The starting design was a helical minibinder of 81 residues, modelled against deoxyuridine 5'-triphosphate nucleotidohydrolase from Microsporidia. All structures and changes in binding described here came from prediction, and none from measurement.

Target sequence: MTVSEIRVRKINPRAKIPKRQSEGAAGYDIHSVESGRIPPNGRKSVRTGLAWDVPQSVVGLVFGRSGLALRNWIEVVETCVHPGEDKELVITLVNNGREVFEYEESSRIAQLVFVPVLSCEIDLVESLDLTERGCLGFGSTGMK

Starting binder sequence: DEEERLVDENIEKIAKAFYEQYKEDNGGEVSEEKLEELIAYFKRQPEFRREMKKFIFNLGGDAGELVKLAQEVFNDWLRSQ

Predicted structure:
Amino acid sequence: MTVSEIRVRKINPRAKIPKRQSEGAAGYDIHSVESGRIPPNGRKSVRTGLAWDVPQSVVGLVFGRSGLALRNWIEVVETCVHPGEDKELVITLVNNGREVFEYEESSRIAQLVFVPVLSCEIDLVESLDLTERGCLGFGSTGMK
Amino acid sequence: DEEERLVDENIEKIAKAFYEQYKEDNGGEVSEEKLEELIAYFKRQPEFRREMKKFIFNLGGDAGELVKLAQEVFNDWLRSQ
């Protein structure tokens, strides 16, 4: 079992503390810290007021919300939370609909799921060089 | 094997996150059977499984591509409902 301590800091005192949608849910709701409007065919970077500190073995994947996609034609630009970052998570929303999309402070605009990333060592070996030398060294000439 | 279990576990996490949205969109009146259907649907998408495996095992996977594929899988499932 992977045990991870994921820390979050409020950059804005009005930011909503993240919590799971329900008990046992894998995702966390992400809320806007501000209200705003996005015109048709427009996009807007929406502040969350939160900075996430994830362990090196984890990446946070940001997904859109199906209700916003279905009813409002809102797309979330692919966003993730990487280890070692200490800056506000900002969610860019694209309005593909024909009407202005309005959101309010504390509106749920996305969701966040943490996925493990296994660390692999890159082993640089001499075998590629040795193989090429072996072929070129003697194999190219049938002497004797 | 352990690799396939880890892939399945994380596919389930993503499917469950989308399920919460689906449940909310339907007024909370969605059966547990529907969750099982959604999980099974996600698990059998070959491109999604390949990208998840590459990502988890650090074999050239891309987080952005994984997010895009997951969203597409869910949208396809929704259209079939």

The binder lay across the target's strands, using its first, third and fourth helices. Its Ile14, Phe18, Val67 and Ala70 surrounded target Phe63, while its Phe55 rested against target Val59, Val115 and Val117. Further along the first helix, binder Gln21, Glu24 and Asp25 met a polar region that included target Arg65, Ser66 and Arg108. Each variant was compared with the parent sequence, meaning the best design up to that point.

The variant with histidine in place of Leu6 and lysine in place of Glu24 was predicted to bind the target worse. On the binder's first helix, His6 leaned on target Pro116, whereas leucine had only grazed target Leu118. Glu24 had formed salt bridges with target Arg65 and Arg108; lysine paired with target Asp29 instead, but brought a positive charge close to Arg108. Repulsion was a plausible cause, although the mutations were not separated.

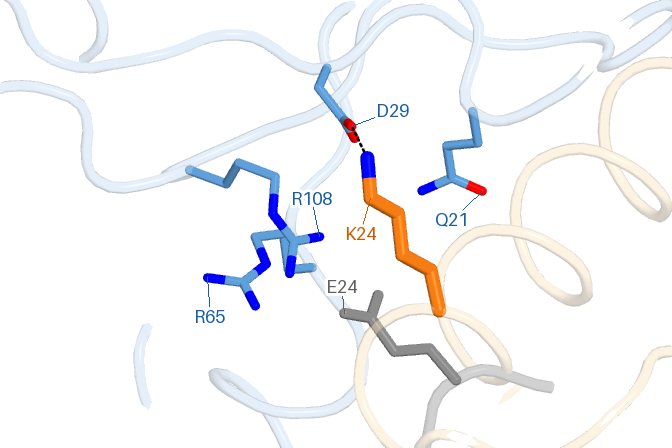
Lysine (orange) in place of binder Glu24 (gray), with target Gln21, Asp29, Arg65 and Arg108 (blue). In every panel, a dashed line is a polar contact in that particular model; the description keeps to bonds found in a majority of the models.

Against the parent sequence, the variant with valine in place of Ala17, tyrosine in place of Phe18 and glutamine in place of Ala70 lost heavily on predicted affinity. Binder Phe18 and Ala70 had flanked target Phe63, and binder Ala17 had just reached target Gly27, Gln111 and Val113. All three replacements added bulk, perhaps too much, but no reliable bound structure emerged to test that reading.

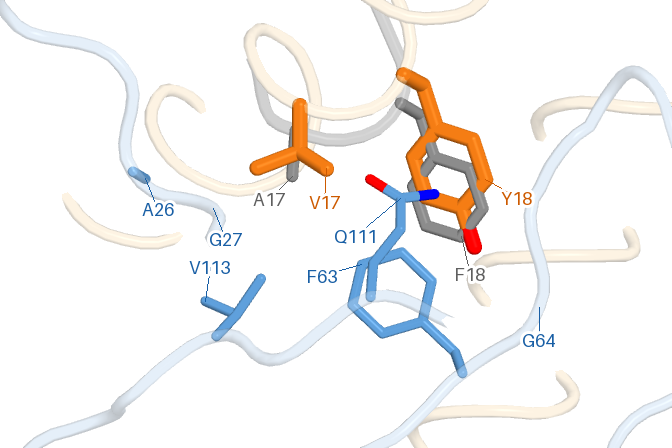
Valine in place of binder Ala17 and tyrosine in place of Phe18, with target Gly27, Phe63, Gln111 and Val113.

For the binder carrying alanine in place of Asn10, proline in place of Ala63 and asparagine in place of Gly64, the modelled association was favored over that of the parent sequence. Binder Ala10 kept target Val115 but gave up Pro116. On the binder's fourth helix, Pro63 retained the contact with target Cys80, and Asn64 settled against target Glu78, which glycine had scarcely reached. Proline can stabilize the start of a helix, although no single mutation could be credited. All three were carried forward.

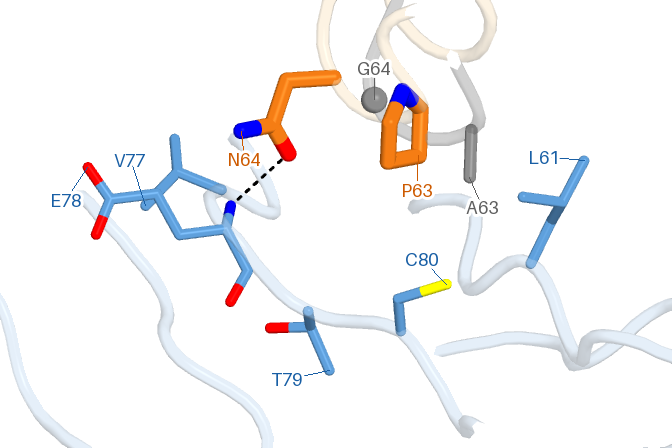
Proline in place of binder Ala63 and asparagine in place of Gly64, with target Glu78, Thr79 and Cys80.

With tyrosine in place of Ile56, predicted binding underperformed that of the parent sequence. This third-helix residue kept its backbone hydrogen bond to target Leu118, and the new ring reached target Pro116. However, binder Phe55 parted from target Leu61, and binder Phe57 from Leu118, suggesting that the ring was accommodated at its neighbors' expense.

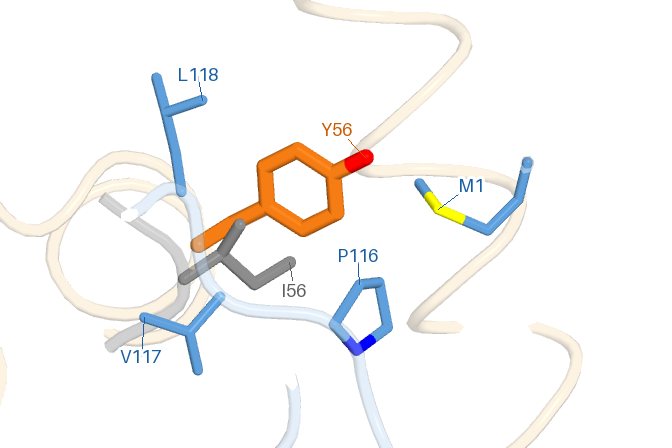
Tyrosine in place of binder Ile56, with target Pro116, Val117 and Leu118.

Phenylalanine in place of Leu66 had an unfavorable effect on computed binding. Both side chains reached target Leu61 from the fourth helix, but with the larger one present, binder Phe55 lost target Val59 and Leu61. The two aromatic rings may have competed for room on this hydrophobic patch.

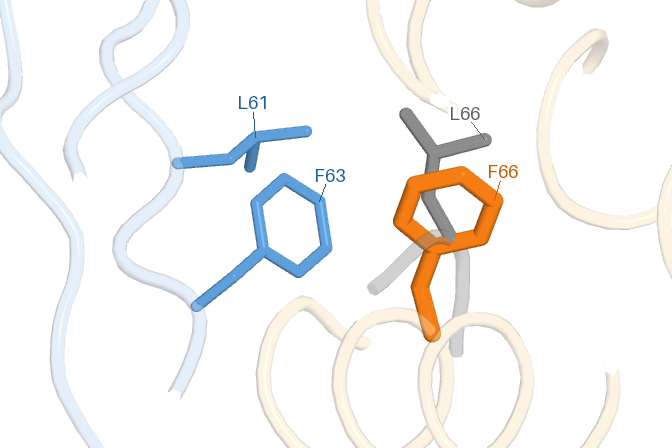
Phenylalanine in place of binder Leu66, with target Leu61 and Phe63.

The variant with glutamine in place of Glu3, tryptophan in place of Phe18 and glutamate in place of Asp25 was predicted to bind about as well as the parent sequence, which was retained. Binder Trp18 extended beyond target Phe63 to Gly64 and Ser66. Binder position 3 made no lasting contact, and position 25 touched the target only lightly with either acid. The broader ring thus brought no net gain in this combination.

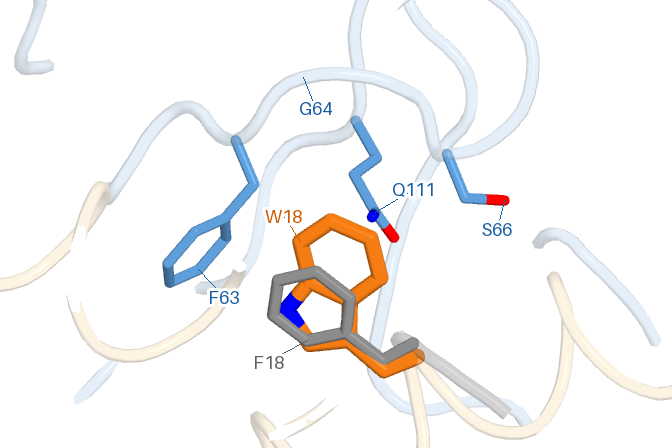
Tryptophan in place of binder Phe18, with target Phe63, Gly64 and Ser66.

Against the parent sequence, the variant with phenylalanine in place of Ile14, tryptophan in place of Asn58 and methionine in place of Leu59 lost by a wide margin on predicted affinity. Binder Ile14 had sat against target Phe63 and Val115; in a binder loop, Asn58 had brushed target Leu118 and Leu59 had met target Phe138. Crowding at position 14 was conceivable, but the variant could not be placed on the target with confidence, leaving the cause unresolved.

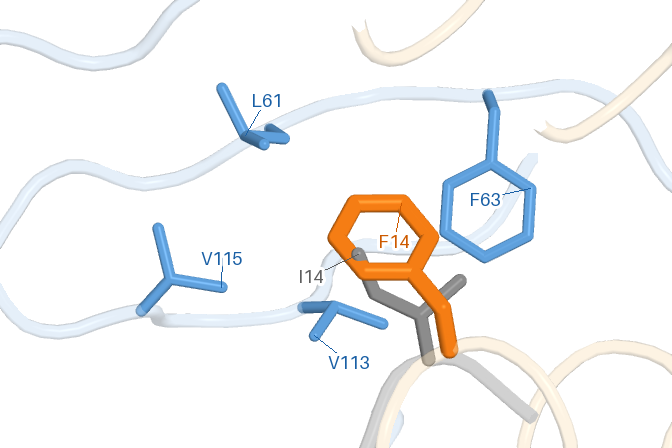
Phenylalanine in place of binder Ile14, with target Leu61, Phe63, Val113 and Val115.

For the binder carrying valine in place of Phe55, the modelled association was strongly favored over that of the parent sequence. Phenylalanine had covered target Val59, Leu61, Val115 and Val117, whereas valine only skimmed Val59, Pro116 and Val117. Elsewhere, binder Lys13 gained target Val113, and binder Pro63 gained target Val59 and His82. The ring had perhaps acted as a wedge, so that a smaller hydrophobic side chain let the surrounding helices seat more closely. Val55 entered the parent sequence.

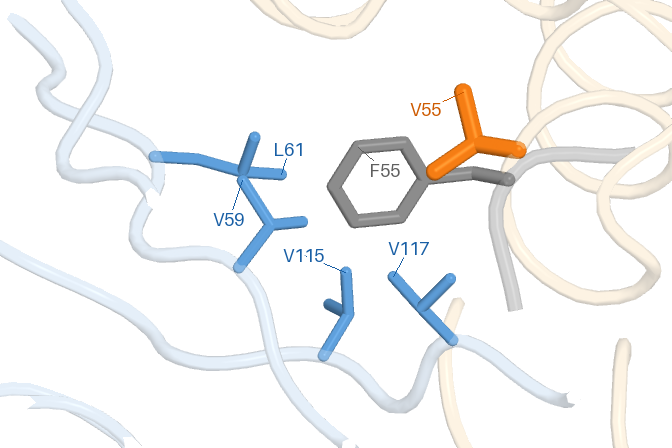
Valine in place of binder Phe55, with target Val59, Leu61, Val115 and Val117.

With asparagine in place of Gln21, lysine in place of Val55 and leucine in place of Ala70, predicted binding fell short of the parent sequence's. Binder Asn21 hydrogen-bonded to target Ser66 and Gln111 but lost glutamine's bond to the backbone of target Gly64. Binder Lys55 brought a charge against hydrophobic target Val59. Binder Leu70 still touched target Phe63, while binder Phe18 no longer did, possibly through crowding. Any of these changes could have contributed.

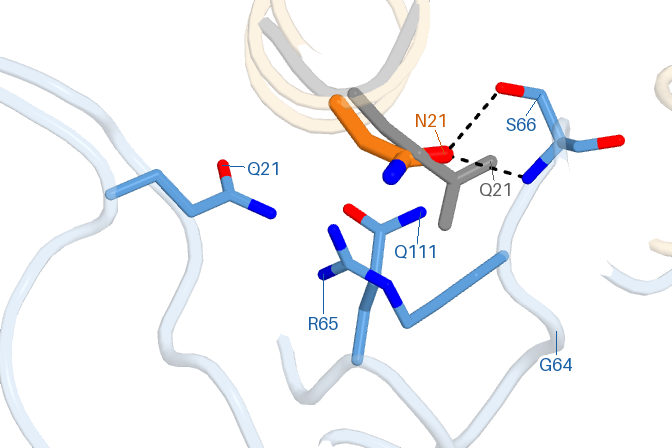
Asparagine in place of binder Gln21, with target Gly64, Arg65, Ser66 and Gln111.

Glutamine in place of Glu20, together with glutamate in place of Asn26, had a favorable effect on computed binding. Binder Glu20 had touched target Gln21 and hydrogen-bonded to target Ser22. Glutamine instead lay against target Ala25 and bonded to the backbone of Ala26, and binder Ala17 also gained that alanine. A neutral amide, able to donate as well as accept hydrogen bonds, may have suited this loop better. Binder position 26 had no persistent contact, although an indirect contribution remained possible. Both mutations were kept.

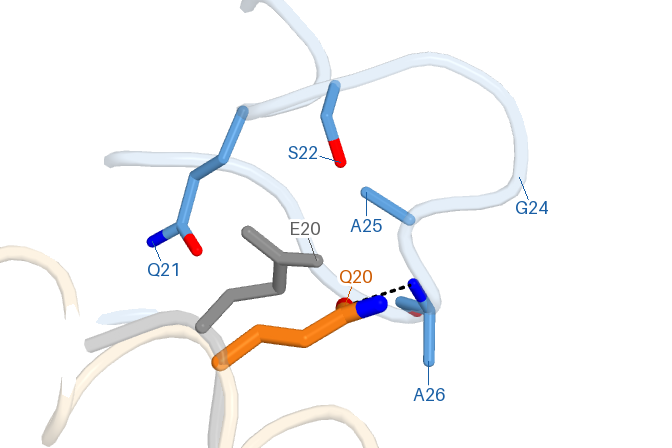
Glutamine in place of binder Glu20, with target Gln21, Ser22, Ala25 and Ala26.

The variant with valine in place of Lys16 was predicted to bind about as well as the parent sequence and was not adopted. Either side chain rested on target Ala26, suggesting that this first-helix contact needed neither lysine's charge nor its length.

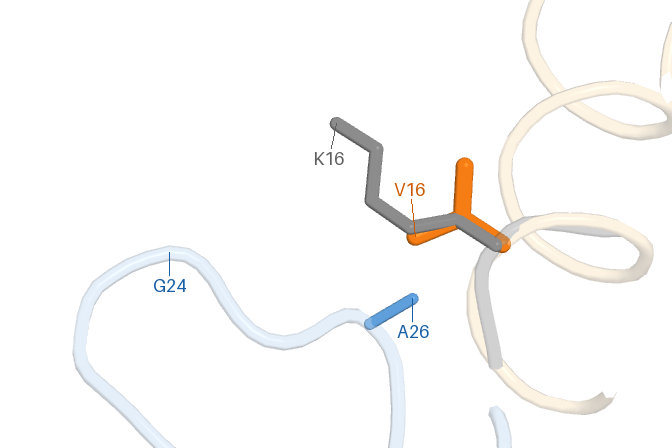
Valine in place of binder Lys16, with target Gly24 and Ala26.

Against the parent sequence, the variant with tyrosine in place of Phe18, glutamate in place of Gln20 and glutamate in place of Leu78 lost on predicted affinity. Binder Tyr18 kept target Phe63, but binder Glu20 returned to target Ser22, abandoning Ala25 and the Ala26 backbone. Binder Glu78 placed a charge beside hydrophobic target Leu70. The result was consistent with a preference for glutamine at position 20, without isolating it.

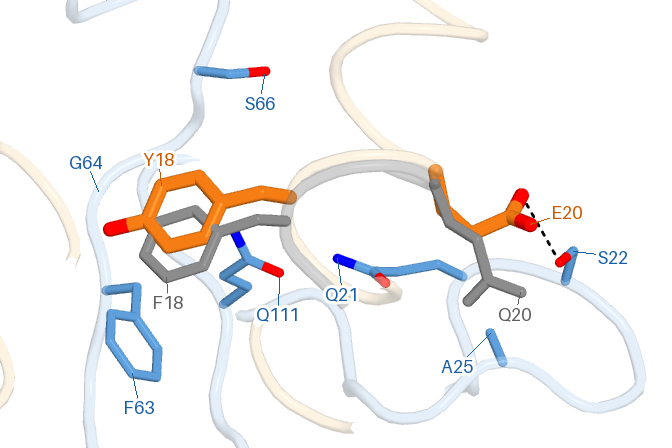
Glutamate in place of binder Gln20 and tyrosine in place of Phe18, with target Ser22, Ala25 and Phe63.

For the binder carrying phenylalanine in place of Tyr22 and methionine in place of Phe57, the modelled association was on par with that of the parent sequence, which remained unchanged. Binder position 22 still met target Ser66, and binder position 57 still met target Leu118. Neither the hydroxyl of the former nor the ring of the latter seemed essential.

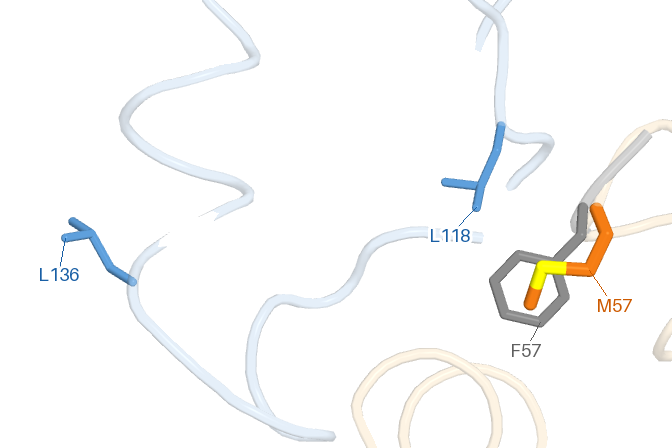
Methionine in place of binder Phe57, with target Leu118 and Leu136.

With lysine in place of Glu3, predicted binding paralleled that of the parent sequence, and the mutation was set aside. Neither residue engaged the target steadily from the beginning of the first helix, which probably explained why a charge reversal mattered so little.

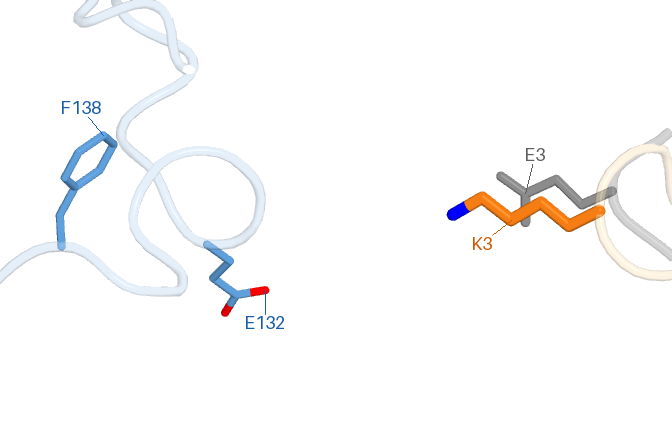
Lysine in place of binder Glu3, with target Glu132 and Phe138.

Lysine in place of Gln21, combined with glutamate in place of Gln71, had a strongly unfavorable effect on computed binding. Binder Glu71 preserved the hydrogen bond to the backbone of target Gly64. Binder Lys21, however, lost glutamine's bonds to the side chain and backbone of target Ser66, and paired with target Asp29 while approaching Arg108. Binder Gln20 and Asp25 also lost their bonds to the target backbone. As at binder position 24, lysine appeared poorly suited to this arginine-bearing region, although Glu71 may have shared responsibility.

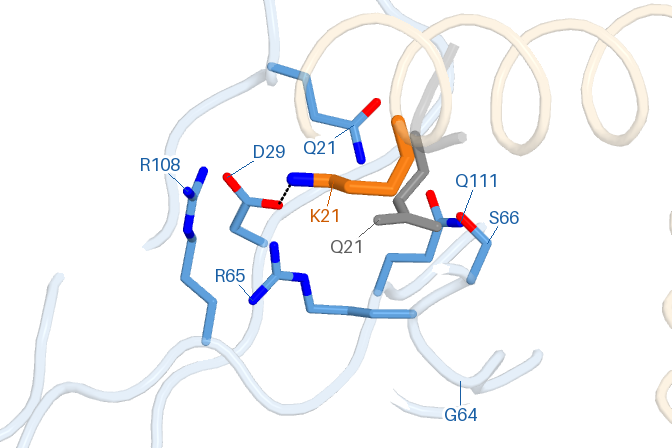
Lysine in place of binder Gln21, with target Asp29, Arg65, Ser66, Arg108 and Gln111.

The variant with leucine in place of Phe18 was predicted to bind about as well as the parent sequence, so phenylalanine stayed. Leucine maintained the contact with target Phe63, implying that a hydrophobic side chain sufficed there without aromatic stacking.

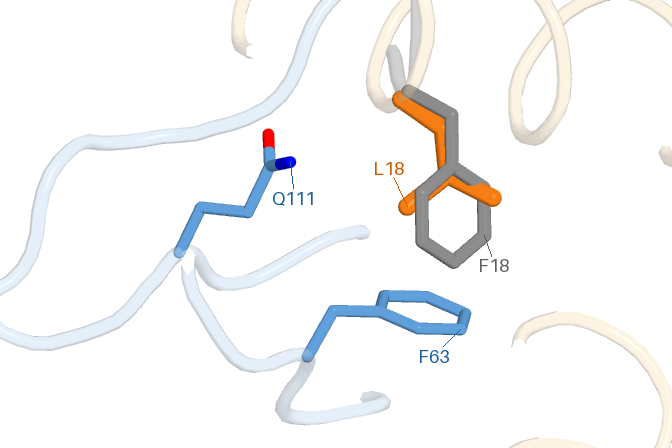
Leucine in place of binder Phe18, with target Phe63 and Gln111.

Against the parent sequence, the variant with serine in place of Ile14, leucine in place of Phe18 and tyrosine in place of Phe74 lost badly on predicted affinity. Binder Ser14 still touched target Phe63 but no longer reached Val115, and binder Tyr74 lay more fully against target Ser66. Binder Gln21 and Asp25 lost hydrogen bonds to target Ser66 and Gly67, respectively. Since Leu18 alone had been tolerated, suspicion fell on the other mutations, particularly the small, polar serine on a hydrophobic surface.

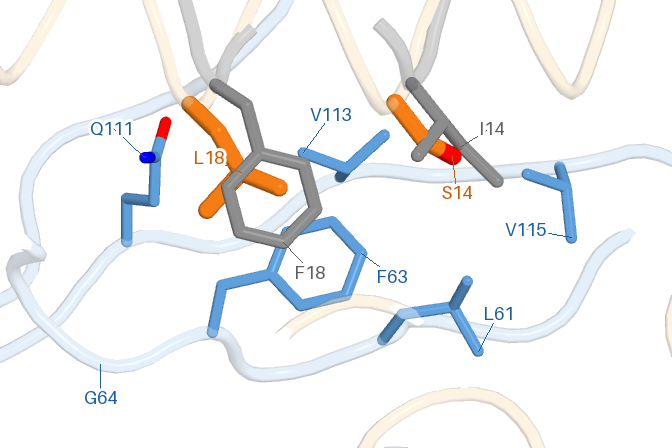
Serine in place of binder Ile14 and leucine in place of Phe18, with target Leu61, Phe63, Val113 and Val115.

For the binder carrying serine in place of Tyr22, the modelled association matched that of the parent sequence, which again stood. Serine made only slight contact with target Ser66, where the ring had rested, so that contact apparently contributed little.

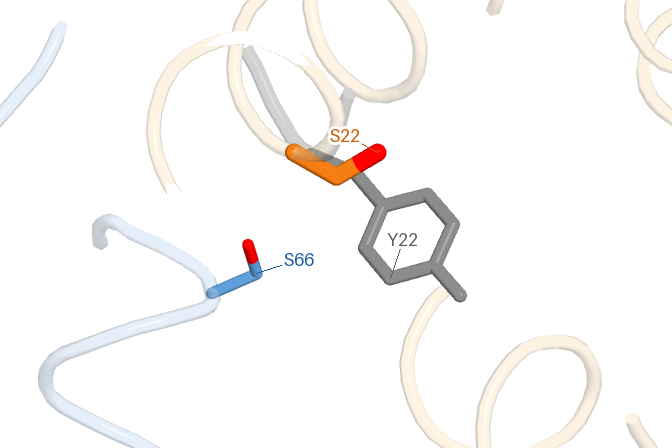
Serine in place of binder Tyr22, with target Ser66.

The best design overall therefore carried Ala10, Gln20, Glu26, Val55, Pro63 and Asn64. It was predicted to bind far better than the starting design, through a confidently modelled interface.

Final binder sequence: DEEERLVDEAIEKIAKAFYQQYKEDEGGEVSEEKLEELIAYFKRQPEFRREMKKVIFNLGGDPNELVKLAQEVFNDWLRSQ

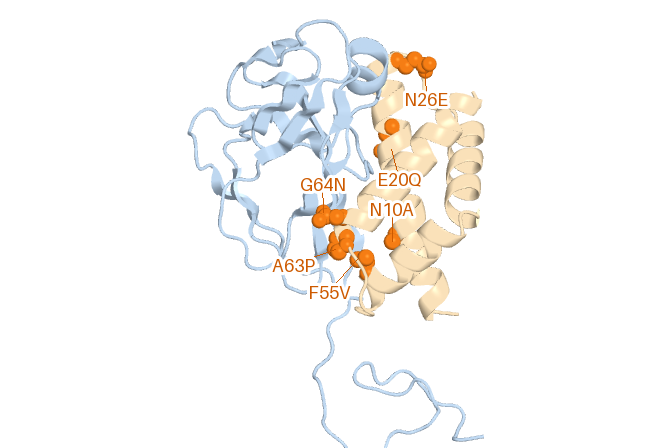
The final complex, with the target in pale blue, the binder in pale orange and the side chains that differed from the start as orange spheres.

Taken together, the predictions favored close, uncrowded hydrophobic coverage of target Val59, Leu61, Phe63 and Val115. On the binder, this meant isoleucine at position 14, phenylalanine or leucine at 18, leucine at 66, valine at 67 and alanine at 70, with Pro63 against target Cys80 and the Ile56 backbone bonded to target Leu118. The clearest lessons, from single mutations, were to prefer valine to phenylalanine at binder position 55 and to avoid aromatic bulk at 56 and 66.

In the polar region, the predictions favored binder glutamines at 20 and 21, bonding to the target's Ala26 backbone and Ser66, and acidic residues at 24 and 25 facing target Arg65, with Glu24 also reaching Arg108. Binder positions 3, 16, 22 and 57 tolerated the replacements tried. The features to avoid, inferred less securely from combined mutations, were lysine at binder positions 21 and 24, charge against hydrophobic surface at 55 and 78, enlargement at 70, and either a much larger or a small polar side chain at 14.